# Side-chain preferences of a minibinder against a MarR family regulator

Phe27 is the lone aromatic residue in a mostly helical site on the target, a MarR family transcriptional regulator. The site also presents nonpolar residues such as Leu11, Pro24 and Leu107, and polar or charged ones such as Arg7, Gln35 and Asp49.

Nothing here is measured in the laboratory: structures and binding effects alike are computational predictions.

Target sequence: MQVELSRGLKLSAVLREYIPDSTPNGFAIFMVVAQREGLAAGDLVDALDMPKSTISRNLKKLSDRFSPRQEGLDLIRLEHDNADYRVRRAFLTKRGKEFLAAITCALS

Starting binder: SSEEEFSEAFRKLVEAAEEGNQKEALKQLRKMLRIAEENGDSEALLLVLVLAGYVLYIFQQGKEKFDPKVEKEIARIGKKAAEKLNKMEQ

This is the structural model for those sequences.
Amino acid sequence: MQVELSRGLKLSAVLREYIPDSTPNGFAIFMVVAQREGLAAGDLVDALDMPKSTISRNLKKLSDRFSPRQEGLDLIRLEHDNADYRVRRAFLTKRGKEFLAAITCALS
Amino acid sequence: SSEEEFSEAFRKLVEAAEEGNQKEALKQLRKMLRIAEENGDSEALLLVLVLAGYVLYIFQQGKEKFDPKVEKEIARIGKKAAEKLNKMEQ
Repeated sequence: MQVELSRGLKLSAVLREYIPDSTPNGFAIFMVVAQREGLAAGDLVDALDMPKSTISRNLKKLSDRFSPRQEGLDLIRLEHDNADYRVRRAFLTKRGKEFLAAITCALS
Repeated sequence: SSEEEFSEAFRKLVEAAEEGNQKEALKQLRKMLRIAEENGDSEALLLVLVLAGYVLYIFQQGKEKFDPKVEKEIARIGKKAAEKLNKMEQ
């Protein structure tokens, strides 16, 4: 019981540090990208059954730039596909990998 | 109590993830979701969402093949938790 409470508190602190004020959808999108890097927005729509507008907005928030005047969380990066420049694919940043490591540490 | 039952499921889930036991992880996640929904407990629902996502990641990285049926069911648990949380914020 005391161990489970400690893990919950540590995990809450990790979430507040890395993905503050994020919606449940933002976290779900992050974890799918973590599971399978290189997905395009359409793949995420299919995987999560979420509207494309929801996927697009959350990908921006998770990236380094949410809008011209607002920084994102820098947990993912979007890279153009070599074969089709119009397609962008999502990958973890260094900070995104640190977030996963912090989750693992909180649960150990 | 439901709090004790949830905590025990959480402990078993962490152990299942460490052992690579995919079916046990699914079983415990289902139990956690049920309890969180029954109690209308947003903090428990958030924990279920986070743990479902983390377990999907861990089993994808594991040496054993991630059973597609188990993967789909765990993803469904995470999706349900997220949907419930979204409705509670309104």

The 90-residue binder meets the target through helices 1, 3 and 4. All edits are made in the binder, and each mutant is built on the best design so far and ranked against it.

## Helix 4 and the helix 3 core

E71N replaces a helix 4 glutamate that hydrogen-bonds to target Gln35. The mutant ranks lower than the start. It cannot be placed reliably on the target, so its contacts are unknown, though asparagine may be too short to keep the bond.

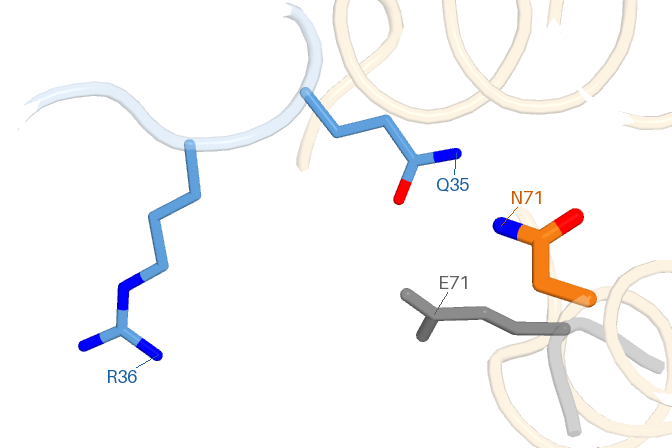
E71N beside target Gln35 and Arg36, with the old side chain in gray, the new one in orange and target residues in blue. Here and below, any dashes link polar atoms that lie close in one sampled model; the text follows the consensus of the predictions, so the two can differ.

L47F+A82L enlarges two residues that only graze the target: Leu47 in helix 3, near target Leu11, and Ala82 in helix 4, near target Pro24 and Asn25. This mutant ranks far higher, and both edits are carried forward. Phe47 rests against target Gly8 and Leu11, Leu82 covers target Pro24, Asn25 and Ala28, and binder Val14 gains contact with target Leu107. The larger nonpolar groups probably fill space beside the target's small glycine and alanine, although their contributions cannot be separated.

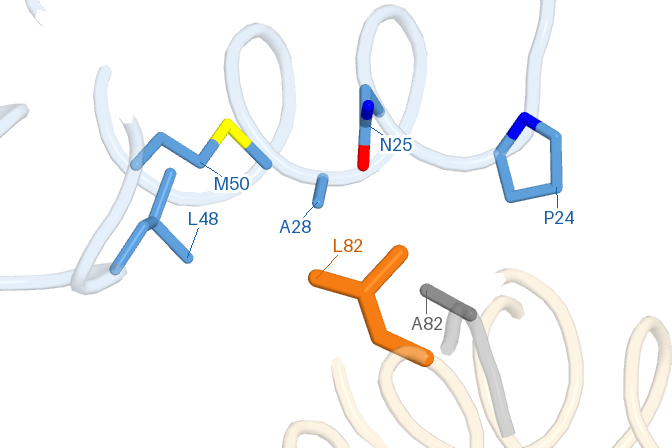
A82L with target Pro24, Asn25, Ala28, Leu48 and Met50.

V50M lengthens a helix 3 valine that lies against target Leu15 and Phe27. The result ranks lower. Met50 keeps both partners and adds target Leu11, but binder Val14 loses target Leu107, and binder Glu83 comes close to the similarly charged target Asp49. The longer, flexible chain may disturb how the binder sits.

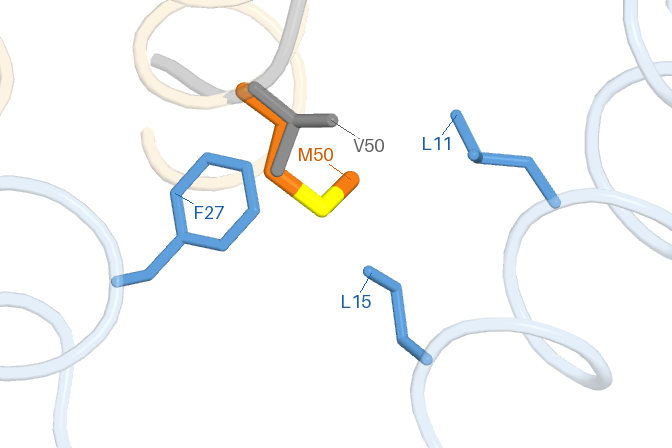
V50M with target Leu11, Leu15 and Phe27.

Y54Q removes a helix 3 tyrosine that contacts target Ile103, Thr104 and Leu107 and hydrogen-bonds to that threonine. It ranks far lower, and no dependable bound arrangement emerges. Glutamine can form hydrogen bonds, so the likelier deficit is the ring's reach and broad nonpolar face.

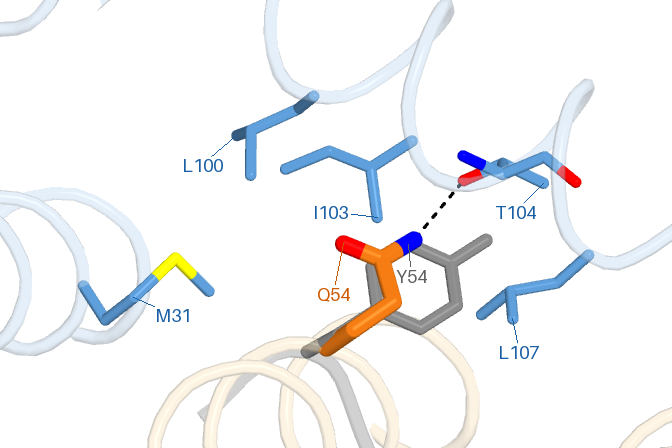
Y54Q with target Met31, Leu100, Ile103, Thr104 and Leu107.

In helix 4, L85F alters a leucine resting on target Pro24. The mutant falls far lower in rank. Phe85 still meets the proline, as binder Leu46 now does, but binder Leu82 loses target Ala28. The rigid ring may compromise its neighbor's fit, though this modest change hardly explains so large a drop.

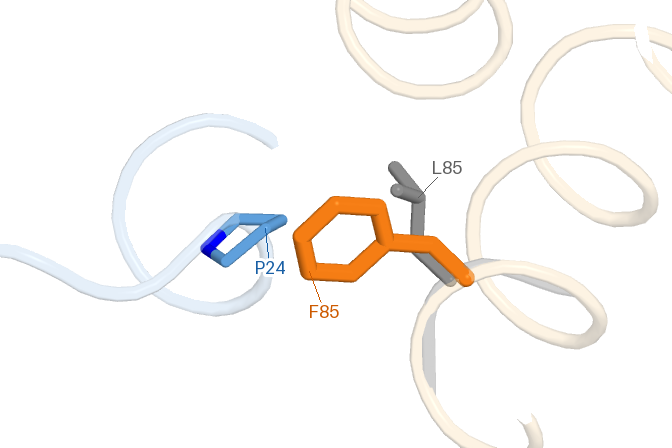
L85F beside target Pro24.

K79T shortens the helix 4 lysine that forms a salt bridge with target Asp49. This edit ranks lower. Thr79 makes no consistent contact, presumably because it has neither the length nor the positive charge to engage the aspartate.

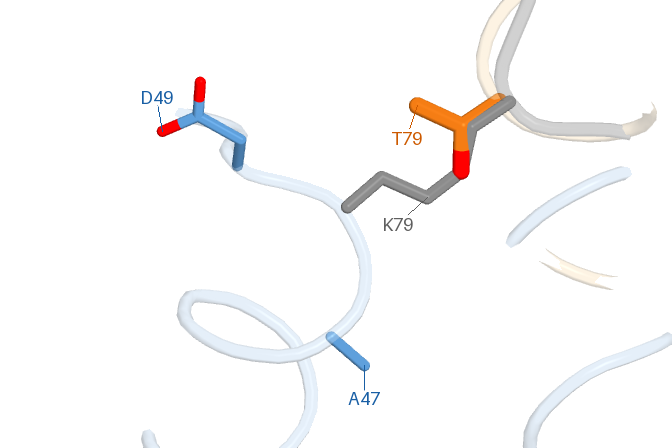
K79T with target Ala47 and Asp49.

V50F puts a ring in place of the valine touching target Leu15 and Phe27. The design ranks lower. Phe50 additionally reaches target Leu11 and Ile103, while binder Leu51 loses target Leu107. As with methionine, extra local contact accompanies a loss elsewhere, suggesting that valine already fills the available room.

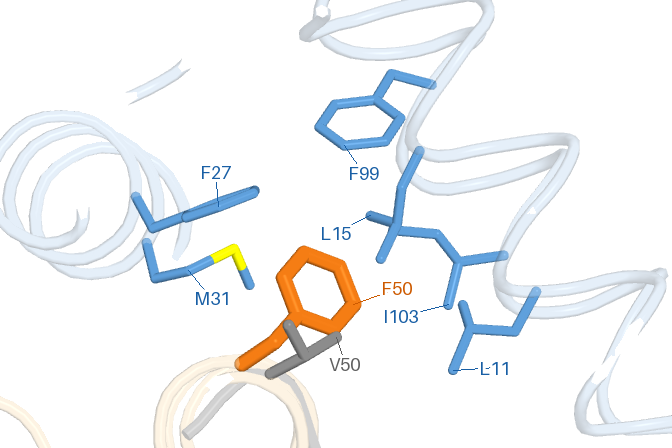
V50F among target Leu11, Leu15, Phe27, Met31, Phe99 and Ile103.

## The charged edge along helix 1

R11V exchanges an arginine that only brushes target Glu4 and Arg7. The ranking is essentially unchanged, and the edit is not kept. Val11 sits against target Glu4, apparently trading one marginal contact for another.

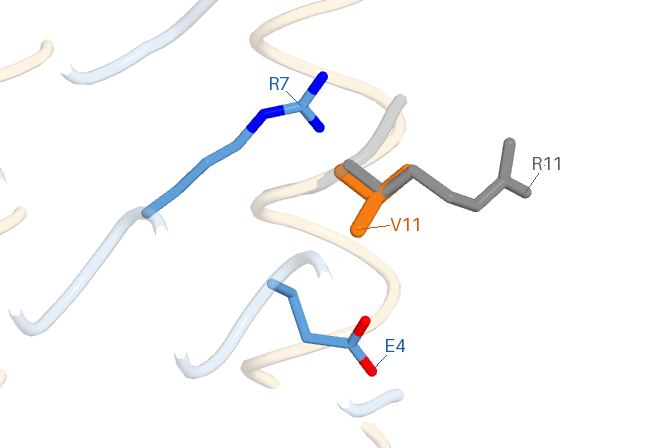
R11V with target Glu4 and Arg7.

E18K reverses the charge of a glutamate in light contact with target Leu107 and Ser108. The mutant ranks higher and becomes the best design so far. Lys18 lies against target Ser108 but also near target Arg7, a potentially repulsive pairing. Salt bridges appear nearby, from binder Arg11 to target Glu4 and from binder Glu15 to target Arg7. The benefit may therefore come from rearranged charge pairing along the helix, or from removing an acid near the end of the target chain.

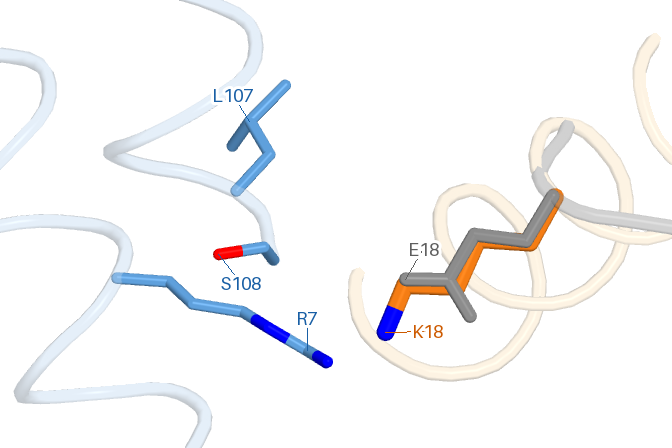
E18K with target Arg7, Leu107 and Ser108.

## Helix 3 and the polar contacts of helix 4

Y54E+F66E replaces two aromatic residues with glutamate. Tyr54 spans target Ile103, Thr104 and Leu107, while Phe66, in a binder loop, just reaches target Gln35. Together the edits rank far lower. Glu54 retains target Ile103 and the hydrogen bond to target Thr104 but gives up the remaining packing, and Glu66 has no lasting contact. Both helix 1 salt bridges disappear, as does the bond from binder Glu71 to target Gln35. Neither edit is isolated, but the result fits Y54Q in suggesting that a polar group cannot stand in for the ring.

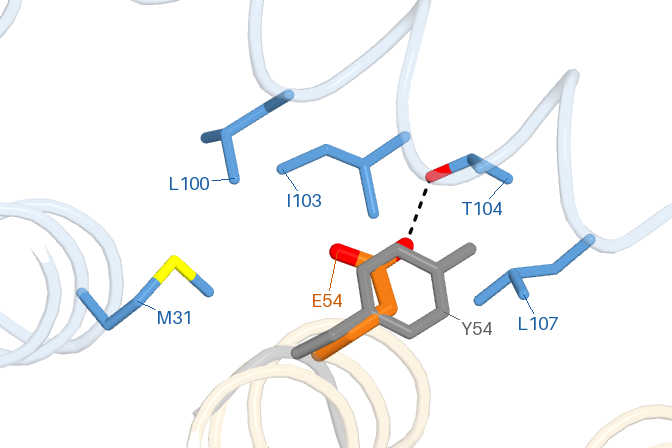
Y54E with target Met31, Leu100, Ile103, Thr104 and Leu107.

L51F+K79Y changes a helix 3 leucine touching target Leu107, along with Lys79, which in the current model only skims target Ala47 and Leu48. The pair ranks far lower. Its placement on the target is too uncertain to assign contacts. Crowding at position 51 and loss of charge at position 79 are both plausible causes.

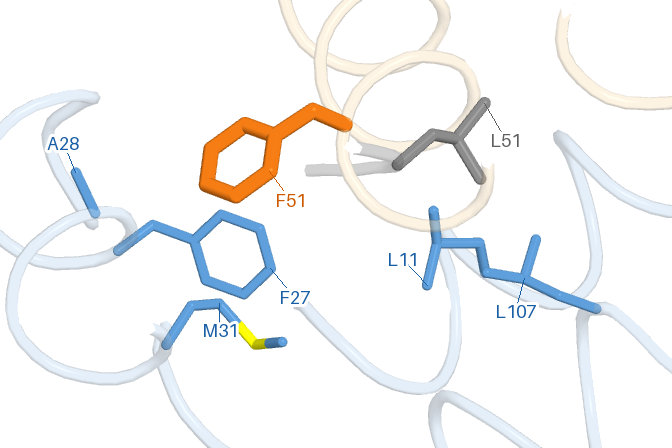
L51F with target Leu11, Phe27, Ala28, Met31 and Leu107.

E71Q+N86K alters two hydrogen-bonding residues in helix 4: Glu71, paired with target Gln35, and Asn86, paired with target Asn25. The combination ranks lower. Gln71 holds no regular contact, and Lys86 scarcely reaches target Asn25. Binder Glu15 also loses its salt bridge to target Arg7, and binder Gln60 leaves target Gln35. Since E71N also ranks lower, the carboxylate at position 71 may matter, but the lysine could contribute too.

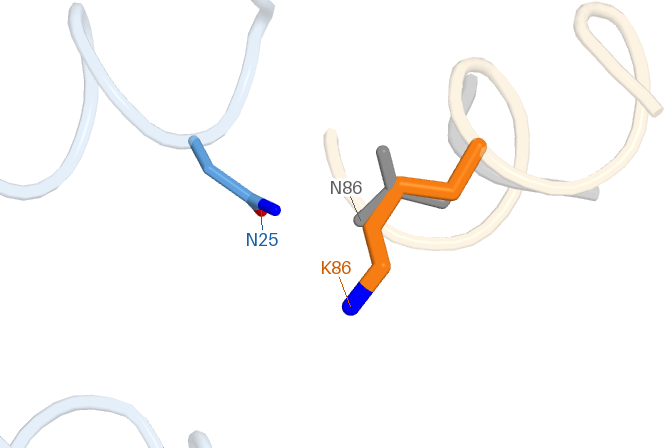
N86K beside target Asn25.

N86T changes only the asparagine bonded to target Asn25. It ranks about level with the best design so far and is not retained. Thr86 makes just a glancing contact with that residue, and binder Leu56 loses target Gln35. The hydrogen bond at position 86 thus appears dispensable.

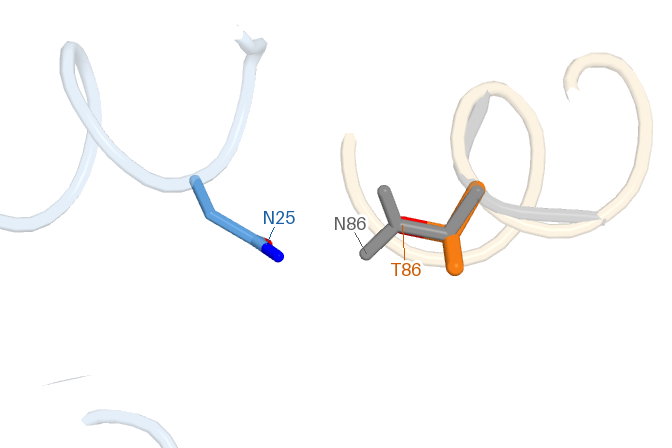
N86T beside target Asn25.

L49Y substitutes tyrosine for a helix 3 leucine that leans on target Pro24. This mutant ranks far lower and yields no trustworthy model of the complex. A bulky ring with a polar tip may not fit here, though there are no contacts to confirm it.

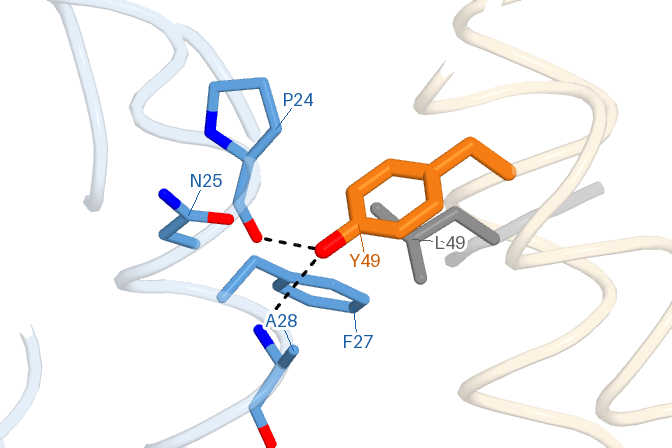
L49Y with target Pro24, Asn25, Phe27 and Ala28.

## The loop and the flanking helices

F66L trims the loop phenylalanine that lightly touches target Gln35. The edit ranks higher and is carried forward. Leu66 remains just as peripheral, and the contact changes lie elsewhere. Binder Glu43 gains a hydrogen bond to target Ser12, binder Leu46 meets target Leu15, and binder Leu49 meets target Ala28. Meanwhile, binder Arg11 loses its salt bridge to target Glu4, and binder Leu51 loses target Leu107. Local contacts do not explain the gain, which may reflect a small resettling of helix 3.

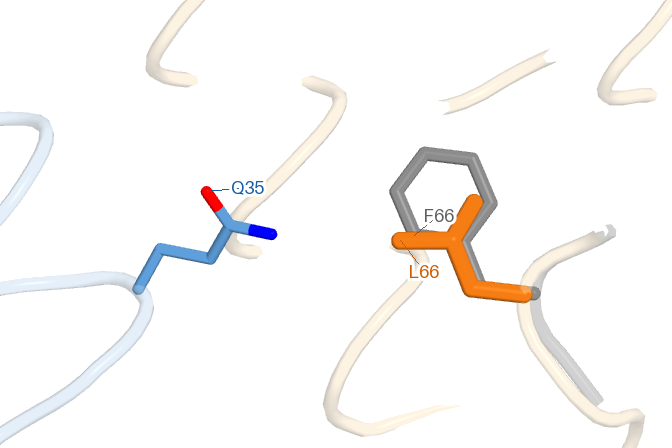
F66L beside target Gln35.

L82F+L85K edits neighboring leucines on helix 4. Leu82 now contacts target Pro24, Asn25, Ala28 and Met50, and Leu85 shares the proline. The design ranks far lower. The binder shifts on the target, leaving Phe82 against target Ser108 and Lys85 without a stable partner. Binder Val14, Glu15 and Glu43 lose their respective contacts with target Leu107, Arg7 and Ser12. Added bulk, added charge or both probably spoil the nonpolar fit around the proline.

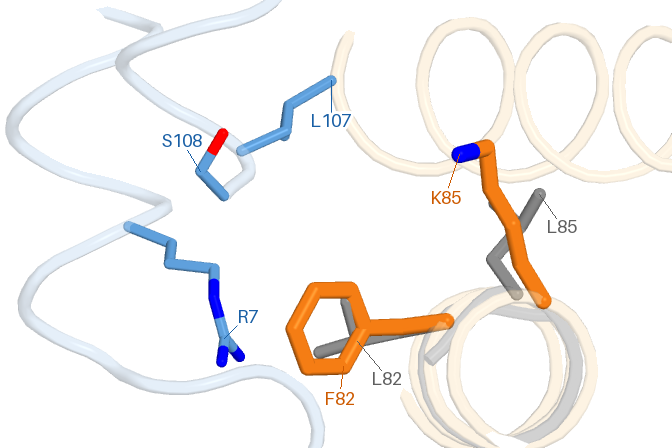
L82F+L85K with target Arg7, Leu107 and Ser108, with the old binder laid onto the new pose.

E15Q+K79F replaces two charged residues. Glu15 in helix 1 forms a salt bridge with target Arg7, while Lys79 pairs with target Asp49 and lies along target Leu48. The mutant ranks lower. Gln15 has no persistent contact, and Phe79 touches the aspartate without complementing its charge. The contacts recently gained by binder Glu43, Leu46 and Leu49 also vanish. Lost charge pairing is a likely cause, consistent with K79T, although each edit's share is unknown.

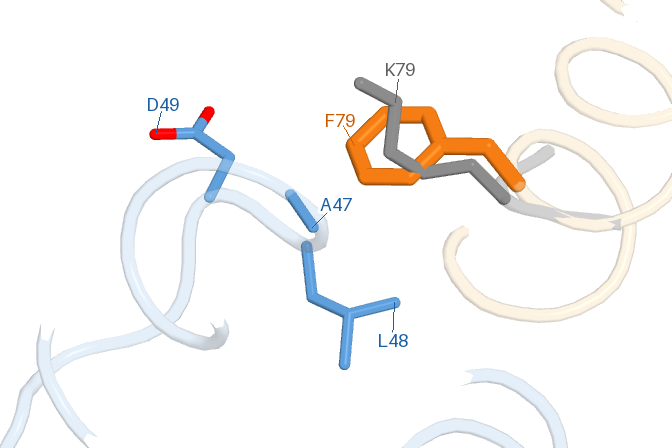
K79F with target Ala47, Leu48 and Asp49.

## The whole interface

The best design overall carries E18K+L47F+F66L+A82L. It ranks far higher than the start, and its interface is predicted with confidence.

Final binder: SSEEEFSEAFRKLVEAAKEGNQKEALKQLRKMLRIAEENGDSEALLFVLVLAGYVLYIFQQGKEKLDPKVEKEIARIGKKALEKLNKMEQ

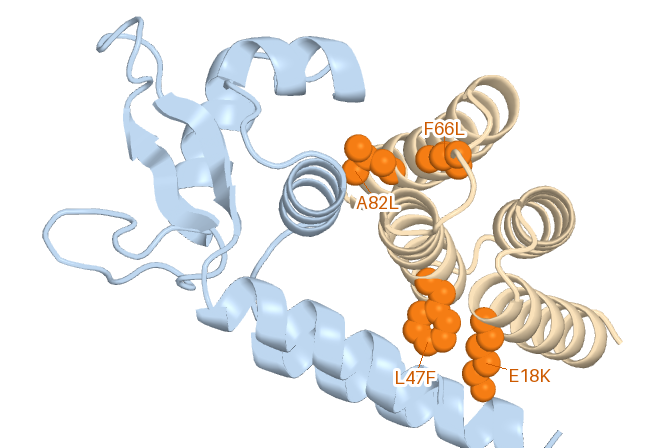
The final complex, with the target in pale blue, the binder in pale orange and side chains that differ from the start as orange spheres.

The predictions favor a nonpolar center with closely matched side-chain sizes. On binder helix 3, this means tyrosine at 54 against target Ile103, Thr104 and Leu107, a compact valine at 50 against target Leu15 and Phe27, and leucine at 49 and probably 51. Phenylalanine at 47 and leucine at 82 are favored as a pair, beside target Gly8 and Ala28 respectively, with leucine at 85 on target Pro24.

Around that center, the predictions favor binder Glu71 facing target Gln35, binder Lys79 facing target Asp49 and, less certainly, binder Glu15 facing target Arg7. Lysine at binder position 18 and leucine at 66 are also preferred, perhaps for indirect reasons, while positions 11 and 86 tolerate valine and threonine respectively. The predictions argue against replacing the ring at 54 with a smaller polar group, removing the charge at 71 or 79, and adding bulk at 49, 50 or 85, even where a larger side chain touches more of the target.